# Designing a minibinder for a Roseburia PadR domain

The target is the transcription regulator PadR N-terminal domain-containing protein from unclassified Roseburia.

Target sequence: MSNQDTFKKGSVELLVLALLQESNLYGYQISQLVKERSGNILTIPEGSMYPTLYRLEDKGYISGEKRKIGKRLTRVYYHLEPAGKDYLKELLDSFYTVNKAIERVLNYDAAEQCKNAEGDSNE

Starting minibinder sequence: SEFSASSILKYSLILIKFLKPHGFVDYEFLERLAADPEKGQSEAVTEYIREVIAELPAALPPEDAEIFRREVAAVQ

Co-folded model of the target and the binder:
């Protein structure tokens, strides 16, 4: 099952920047780490990955470095820039703030249930 | 010996398929070969293709390298 429809542009940027904070990576490695660490629930499609990398590079948040792989092959590895670290912090703060607010909306009825003092009887 | 235009086309398409997703940047020449493989019939192009085929599997994840080797073997 593809879970690509569960990603928004900002979510892909968040995950890319977070992984690049750990090490220098090329696009496929980032996709594989997201898939592996999410237990195969999240997949960043190729059509989203490279446009995201190019956009982050244009904004100065990451930089690509060309590395020769043997005689004929050159690969681009990305690393996180200082501005990218700052942006990642902002994205993380926003992500947790919004998710906390959503949880409060979804769990609003908890006060009604506690009102009856029946917590012990729900074993 | 030199690859035929048919082989040049098939190899070029396979190579592009595995180079682009894996972050390699040197596929523009292969795209030109695929667009006009008859112009690529030379010993230099044949050697180039052989060298990329030889180098690429070590730089791919194991599953992709296995698929790549099978596709290359099927050209001939």
């Amino acid at each position: 099952m593809s879970n690509q429809d569960t990603f928004k542009k900002g979510s892909v940027e968040l995950l890319v920047l977070a992984l690049l904070q750990e090490s220098n990576l090329y696009g496929y490695q980032i996709s594989q780490l997201v898939k592996e660490r999410s237990g195969n629930i999240l997949t960043i499609p190729e059509g989203s990955m490279y446009p995201t990398l190019y956009r982050l590079e244009d904004k100065g948040y990451i930089s690509g470095e060309k590395r020769k792989i043997g005689k004929r092959l050159t690969r681009v590895y990305y690393h996180l820039e200082p501005a990218g670290k700052d942006y990642l912090k902002e994205l993380l703060d926003s992500f947790y703030t919004v998710n906390k607010a959503i949880e409060r909306v979804l769990n609003y009825d908890a006060a009604e249930q506690c009102k009856n003092a029946e917590g012990d009887s729900n074993e | 010996s030199e690859f035929s235009a048919s082989s040049i086309l098939k190899y070029s398409l396979i190579l592009i398929k595995f180079l682009k997703p894996h972050g390699f940047v040197d596929y523009e020449f292969l795209e030109r070969l695929a667009a006009d493989p008859e112009k690529g019939q030379s010993e230099a192009v044949t050697e180039y293709i052989r060298e990329v085929i030889a180098e690429l599997p070590a730089a791919l994840p194991p599953e992709d390298a296995e698929i790549f080797r099978r596709e290359v073997a099927a050209v001939q």

All structures and outcomes here are computer predictions that have not been tested in the lab.

## 1. What does E51L do in the binder's third helix?

This candidate scores below the starting design. The glutamate forms salt bridges with the target's K71 and R72, whereas leucine only touches R72, and the binder's V52 also loses contact with that arginine. These basic residues probably need an acidic partner, so E51 stays.

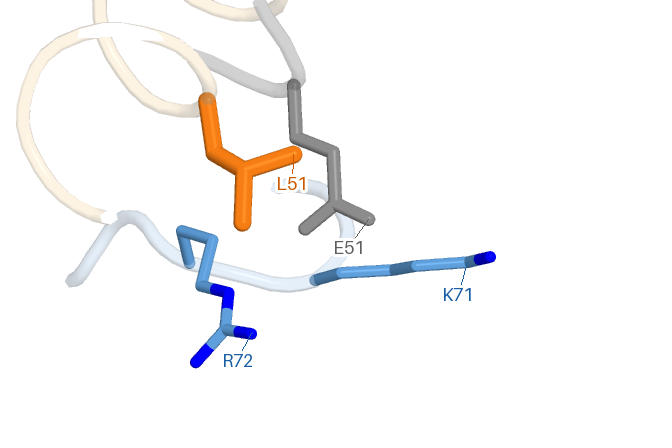
E51L beside the target's K71 and R72, with the old side chain in gray, the new one in orange and target residues in blue. Here and below, any dashes link polar atoms that lie close in one sampled model; the text follows the consensus of the predictions, so the two can differ.

## 2. How does L19Y fare in the first helix?

Predicted binding is essentially unchanged. Tyrosine rests against the target's L73, which leucine only grazes, and the binder's E55 also reaches L73. Meanwhile, the binder's D26 loses its hydrogen bond to the target's T74 backbone. The gains and the loss may cancel, and L19 remains.

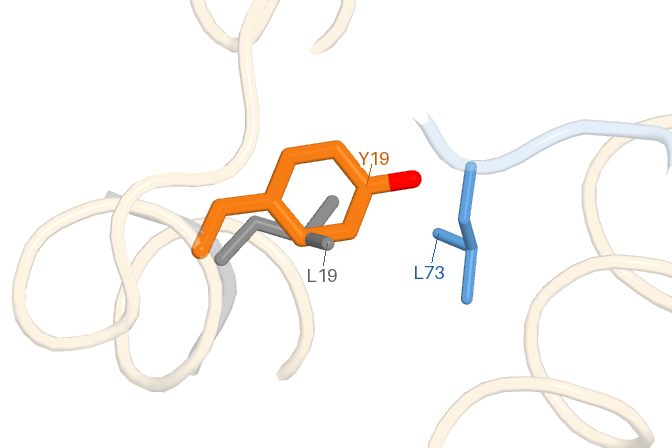
L19Y with the target's L73.

## 3. What happens with F24Y, in the loop after the first helix?

The candidate scores far below the starting design. Phenylalanine sits against the target's I69, L73 and R75. Tyrosine adds only a hydroxyl, but the binder can no longer be placed reliably on the target, so there are no new contacts to explain the drop. F24 is kept.

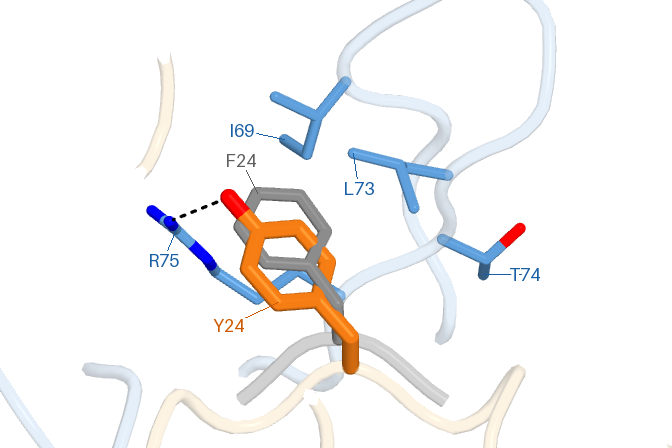
F24Y with the target's I69, L73, T74 and R75.

## 4. What is the effect of E55Y in the third helix?

It leaves predicted binding about where it was. Glutamate touches the target's G70 and K71 and hydrogen bonds to the backbone of K71 and R72. Tyrosine keeps only the G70 contact, and the binder's E51 lies less closely against K71. The contacts don't explain why these losses cost so little. E55 stays.

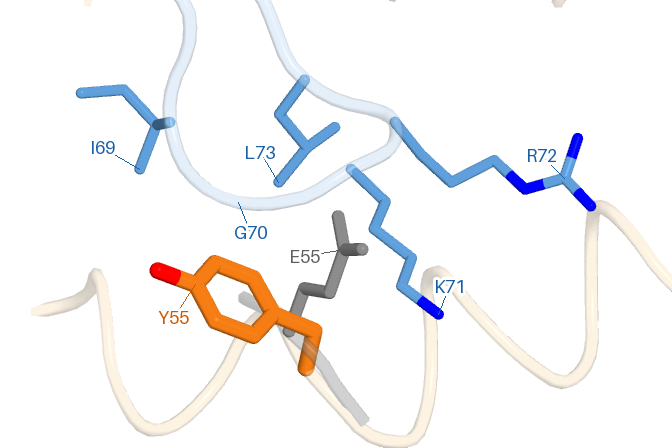
E55Y with the target's residues I69 through L73.

## 5. What does P21K change in the first helix?

The modelled interaction gets stronger, making this the best design so far. Like proline, lysine touches the target's E46 and hydrogen bonds through its backbone to the target's Y50. It also reaches the target's Y28, while the binder's K20 gains a backbone hydrogen bond to Y50. A longer side chain and a less constrained backbone may both help, and K21 is carried forward.

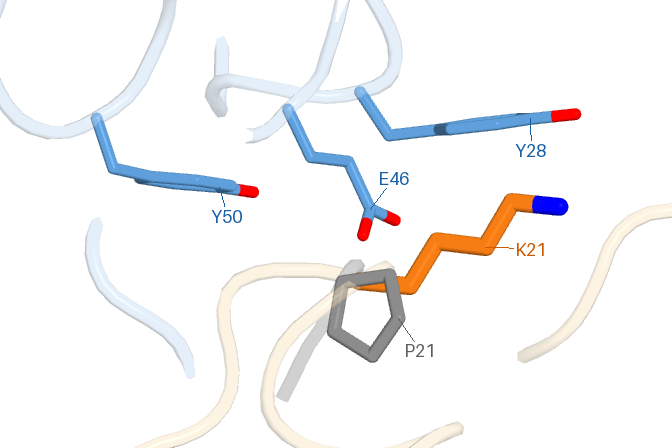
P21K with the target's Y28, E46 and Y50.

## 6. Does K17R, in the same helix, make a difference?

The candidate scores about level with the best design so far. Neither lysine nor arginine makes lasting contact with the target, and both are positively charged, which probably explains the indifference. K17 remains.

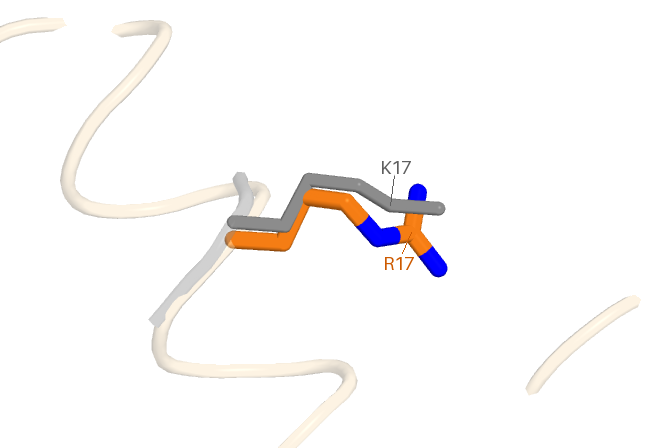
K17R, with no target residue close enough to be drawn.

## 7. How does the binder's loop respond to G23D?

This substitution is predicted to improve binding and is carried forward. Glycine offers only a backbone hydrogen bond with the target's V76. Aspartate keeps it, nestles against the target's Y26, G27 and Y50, and hydrogen bonds to Y50 and the backbone of G27 and Y28.

The target's G27 and Y28 begin a helix, where exposed backbone NH groups often welcome a carboxylate. That fit seems to outweigh the loss of the binder's K20 bond to Y50 and its K21 contact with the target's E46.

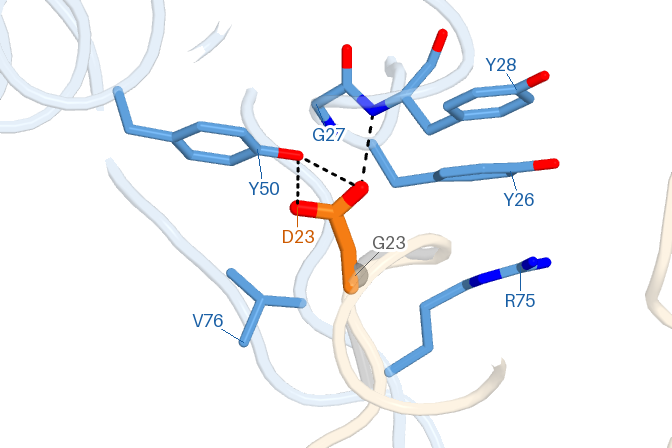
G23D among the target's Y26, G27, Y28, Y50 and V76.

## 8. What comes of E51W in the third helix?

Predicted binding is reduced relative to the best design so far. Tryptophan lies against the target's K71 and R72 but cannot form glutamate's salt bridges. The binder's V52 and E55 also lose some of their hold on those residues. As with leucine, nonpolar contact seems a poor replacement for charge, and E51 is retained.

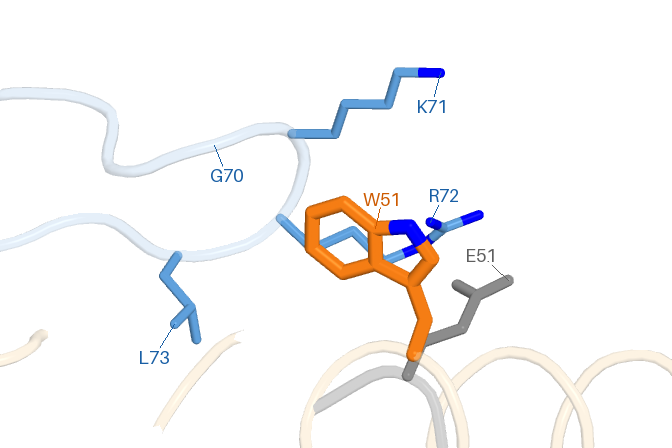
E51W with the target's G70, K71, R72 and L73.

## 9. What does H22L do at the end of the first helix?

The modelled interaction is about as strong as before. Leucine preserves histidine's contact with the target's Y28, but the backbone hydrogen bond to the target's R75 disappears. Elsewhere, the binder's D26 engages the target's L73 and T74, while its E55 eases away from R72. Covering Y28 apparently doesn't require histidine, though H22 stays.

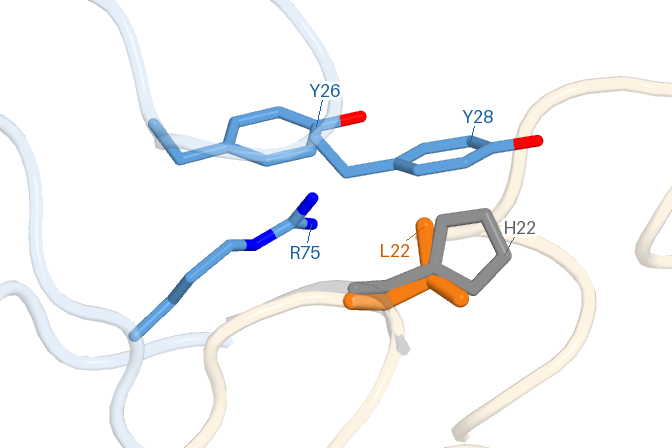
H22L with the target's Y26, Y28 and R75.

## 10. How does the charge reversal E55K play out?

It is predicted to impair binding. Glutamate lies along the target's G70, K71 and R72 and hydrogen bonds to that loop's backbone, while lysine merely brushes L73. New contacts from the binder's D23 to the target's R75, and from its A59 to I69, don't compensate.

Tyrosine lost the same hydrogen bonds without a clear penalty, so the likelier problem is a positive charge beside K71 and R72. E55 is kept.

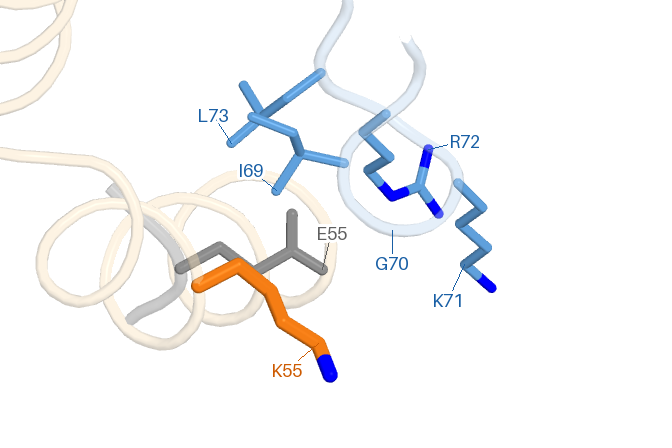
E55K with the target's residues I69 through L73.

## 11. What follows from V25A in the second helix?

Predicted binding hardly moves. Valine touches the target's K66 and T74 and forms a backbone hydrogen bond with T74. Alanine keeps that bond and the K66 contact, and the binder's E51 settles against the target's K71. The backbone pairing may matter more here than side-chain size. V25 remains.

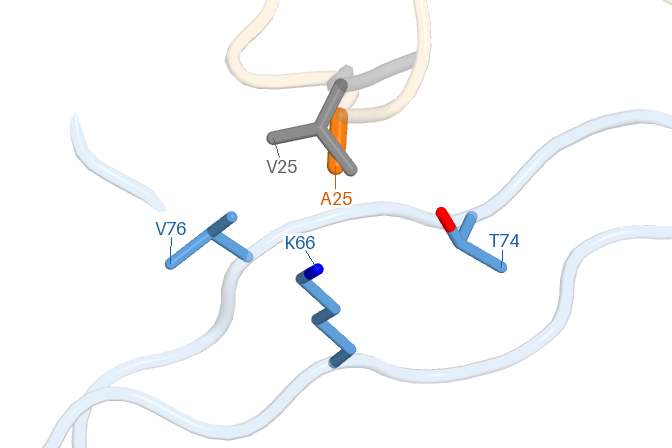
V25A with the target's K66, T74 and V76.

## 12. How does F24Y behave with K21 and D23 in place?

The candidate scores below the best design so far, though the drop is smaller than in the starting design. Tyrosine keeps phenylalanine's contacts with the target's I69, L73, T74 and R75, and adds a hydrogen bond to R75. Those contacts don't account for the decline, but a hydroxyl may be costly to bury in this partly hydrophobic spot. F24 stays.

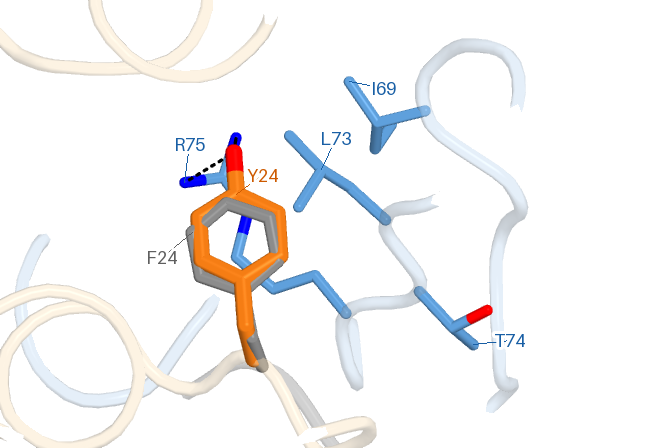
F24Y in the design carrying K21 and D23, with the target's I69, L73, T74 and R75.

## 13. And what about F24W at that loop position?

The modelled interaction gets much weaker. Phenylalanine's seat against the target's I69, L73, T74 and R75 gives way to a complex too uncertain to interpret. With tyrosine also falling short, the site may have little room for anything larger or more polar. F24 is retained.

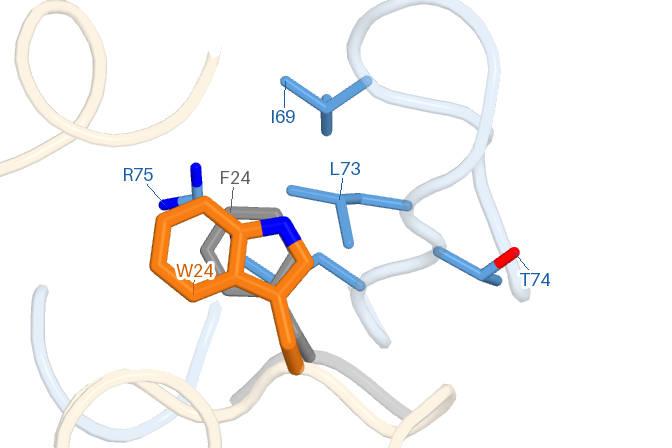
F24W with the target's I69, L73, T74 and R75.

## 14. What does D23L do to the binder's loop?

Predicted binding is sharply reduced. Leucine still touches the target's Y26 and Y50 and keeps the backbone pairing with V76, but it lacks aspartate's hydrogen bonds to G27, Y28 and Y50. The binder's D26 gains contacts with the target's L73 and T74, to little avail. Leucine apparently offers too little in exchange for those polar bonds, so D23 stays.

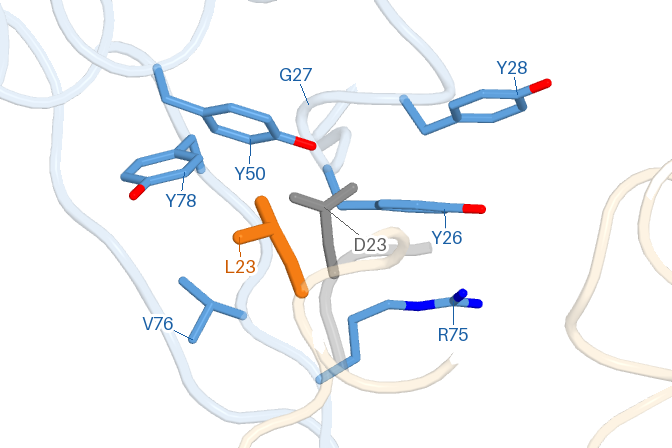
D23L with the target's Y26, G27, Y28, Y50 and V76.

## 15. Where does D23Q leave the design?

It scores far below the best design so far. Glutamine keeps the backbone bonds to the target's G27, Y28 and V76, but loses the Y26 contact and the hydrogen bond to Y50. New contacts from the binder's D26 and V52 to the target's L73 don't make up the difference. Bonding to the helix backbone seems insufficient by itself, and aspartate's charge or shorter reach may matter. D23 is kept.

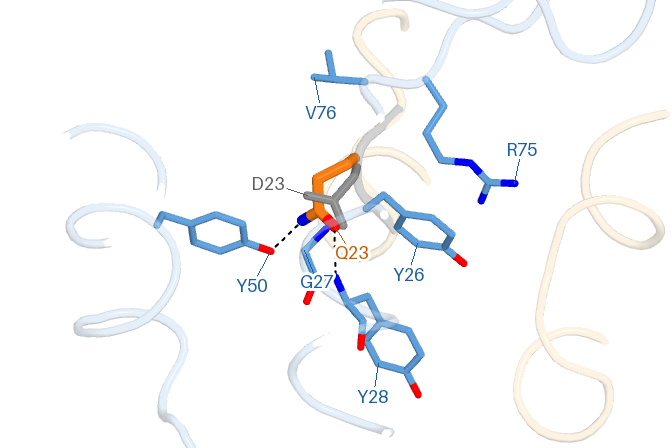
D23Q with the target's Y26, G27, Y28, Y50 and V76.

## 16. How does D23H compare?

Histidine is predicted to impair binding, though less severely than leucine or glutamine. Its ring touches the target's Y26, G27, Y28 and Y50 and keeps a hydrogen bond to Y50, but aspartate's bonds to the G27, Y28 and V76 backbone are gone. Ring contact, along with new hydrogen bonds from the binder's K20 and D26, may soften the loss. D23 remains.

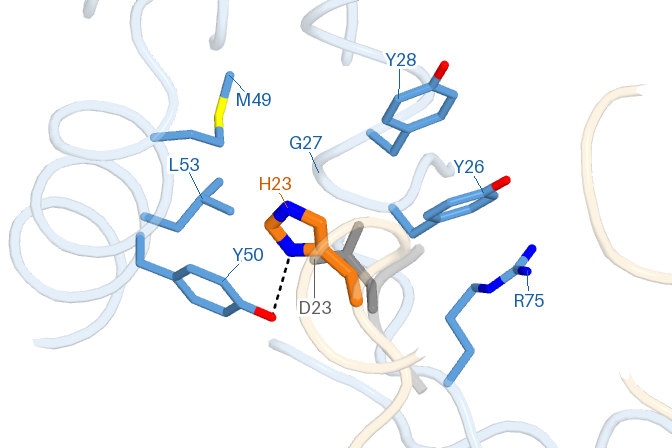
D23H with the target's Y26, G27, Y28 and Y50.

## 17. What is the effect of D26E in the second helix?

Predicted binding is improved, and this candidate becomes the best design so far. In the preceding design, aspartate only skims the target's T74. Glutamate lies along the target's R72, L73 and T74 and hydrogen bonds to both the backbone and side chain of T74, while the binder's E55 gains contact with L73. The charge is the same, so the added reach is the likely benefit.

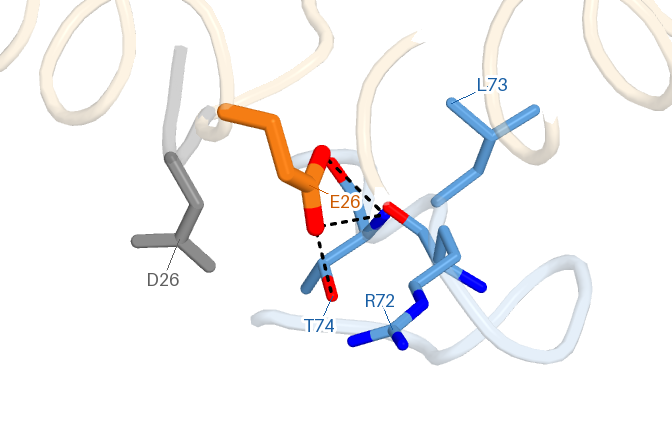
D26E with the target's R72, L73 and T74.

## 18. What does D23Y do now that the binder carries E26?

Predicted binding is roughly unchanged. Tyrosine gives up aspartate's hydrogen bonds to the target's G27, Y28 and Y50 but keeps the backbone pairing with V76. Its ring spreads across the target's Y26, G27, Y28, Y50 and L53, and the binder's K20 touches and hydrogen bonds to Y50.

Broad aromatic contact may stand in for the polar network, although the other replacements for D23 were tried without E26, which limits the comparison. D23 stays.

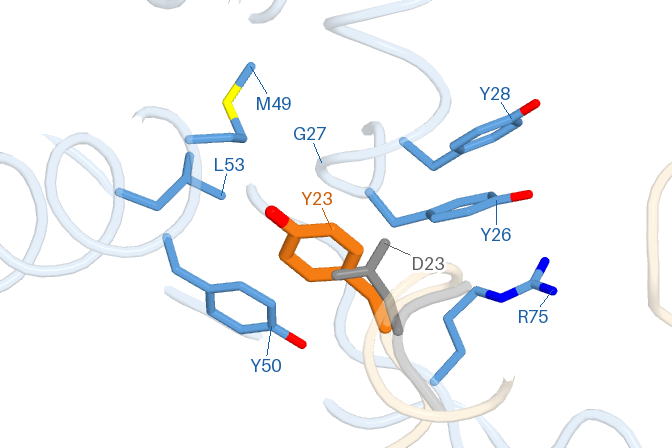
D23Y with the target's Y26, G27, Y28, Y50 and L53.

## The resulting design

The best design overall is candidate 17, which combines P21K, G23D and D26E. It scores far above the starting design, and its interface is predicted with confidence.

Final sequence: SEFSASSILKYSLILIKFLKKHDFVEYEFLERLAADPEKGQSEAVTEYIREVIAELPAALPPEDAEIFRREVAAVQ

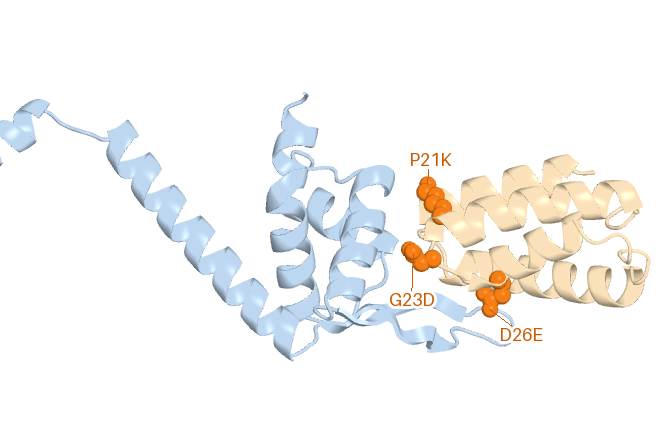
The whole final complex, with the target in pale blue, the binder in pale orange and the side chains that differ from the start as orange spheres.

## What this target wants from a binder

The predictions favor an interface built around binder positions 23 to 26, whose backbone pairs with the target's strand at T74 and V76. Position 23 suits aspartate, which hydrogen bonds to the target's Y50 and the helix start at G27 and Y28. Tyrosine does about as well alongside E26, while histidine and especially leucine and glutamine fall short.

At position 24, the predictions favor phenylalanine against the target's I69, L73 and R75, and argue against tyrosine or tryptophan. Position 25 accepts valine or alanine, and position 26 prefers glutamate, long enough to engage the target's T74. Near the target's Y28, lysine scores above proline at binder position 21, and either histidine or leucine serves at 22.

The binder's third helix faces the target's basic K71 and R72. Here the predictions favor keeping glutamate at 51 for its salt bridges and avoiding hydrophobic replacements. Position 55 takes glutamate or tyrosine, but a positive charge there is best avoided.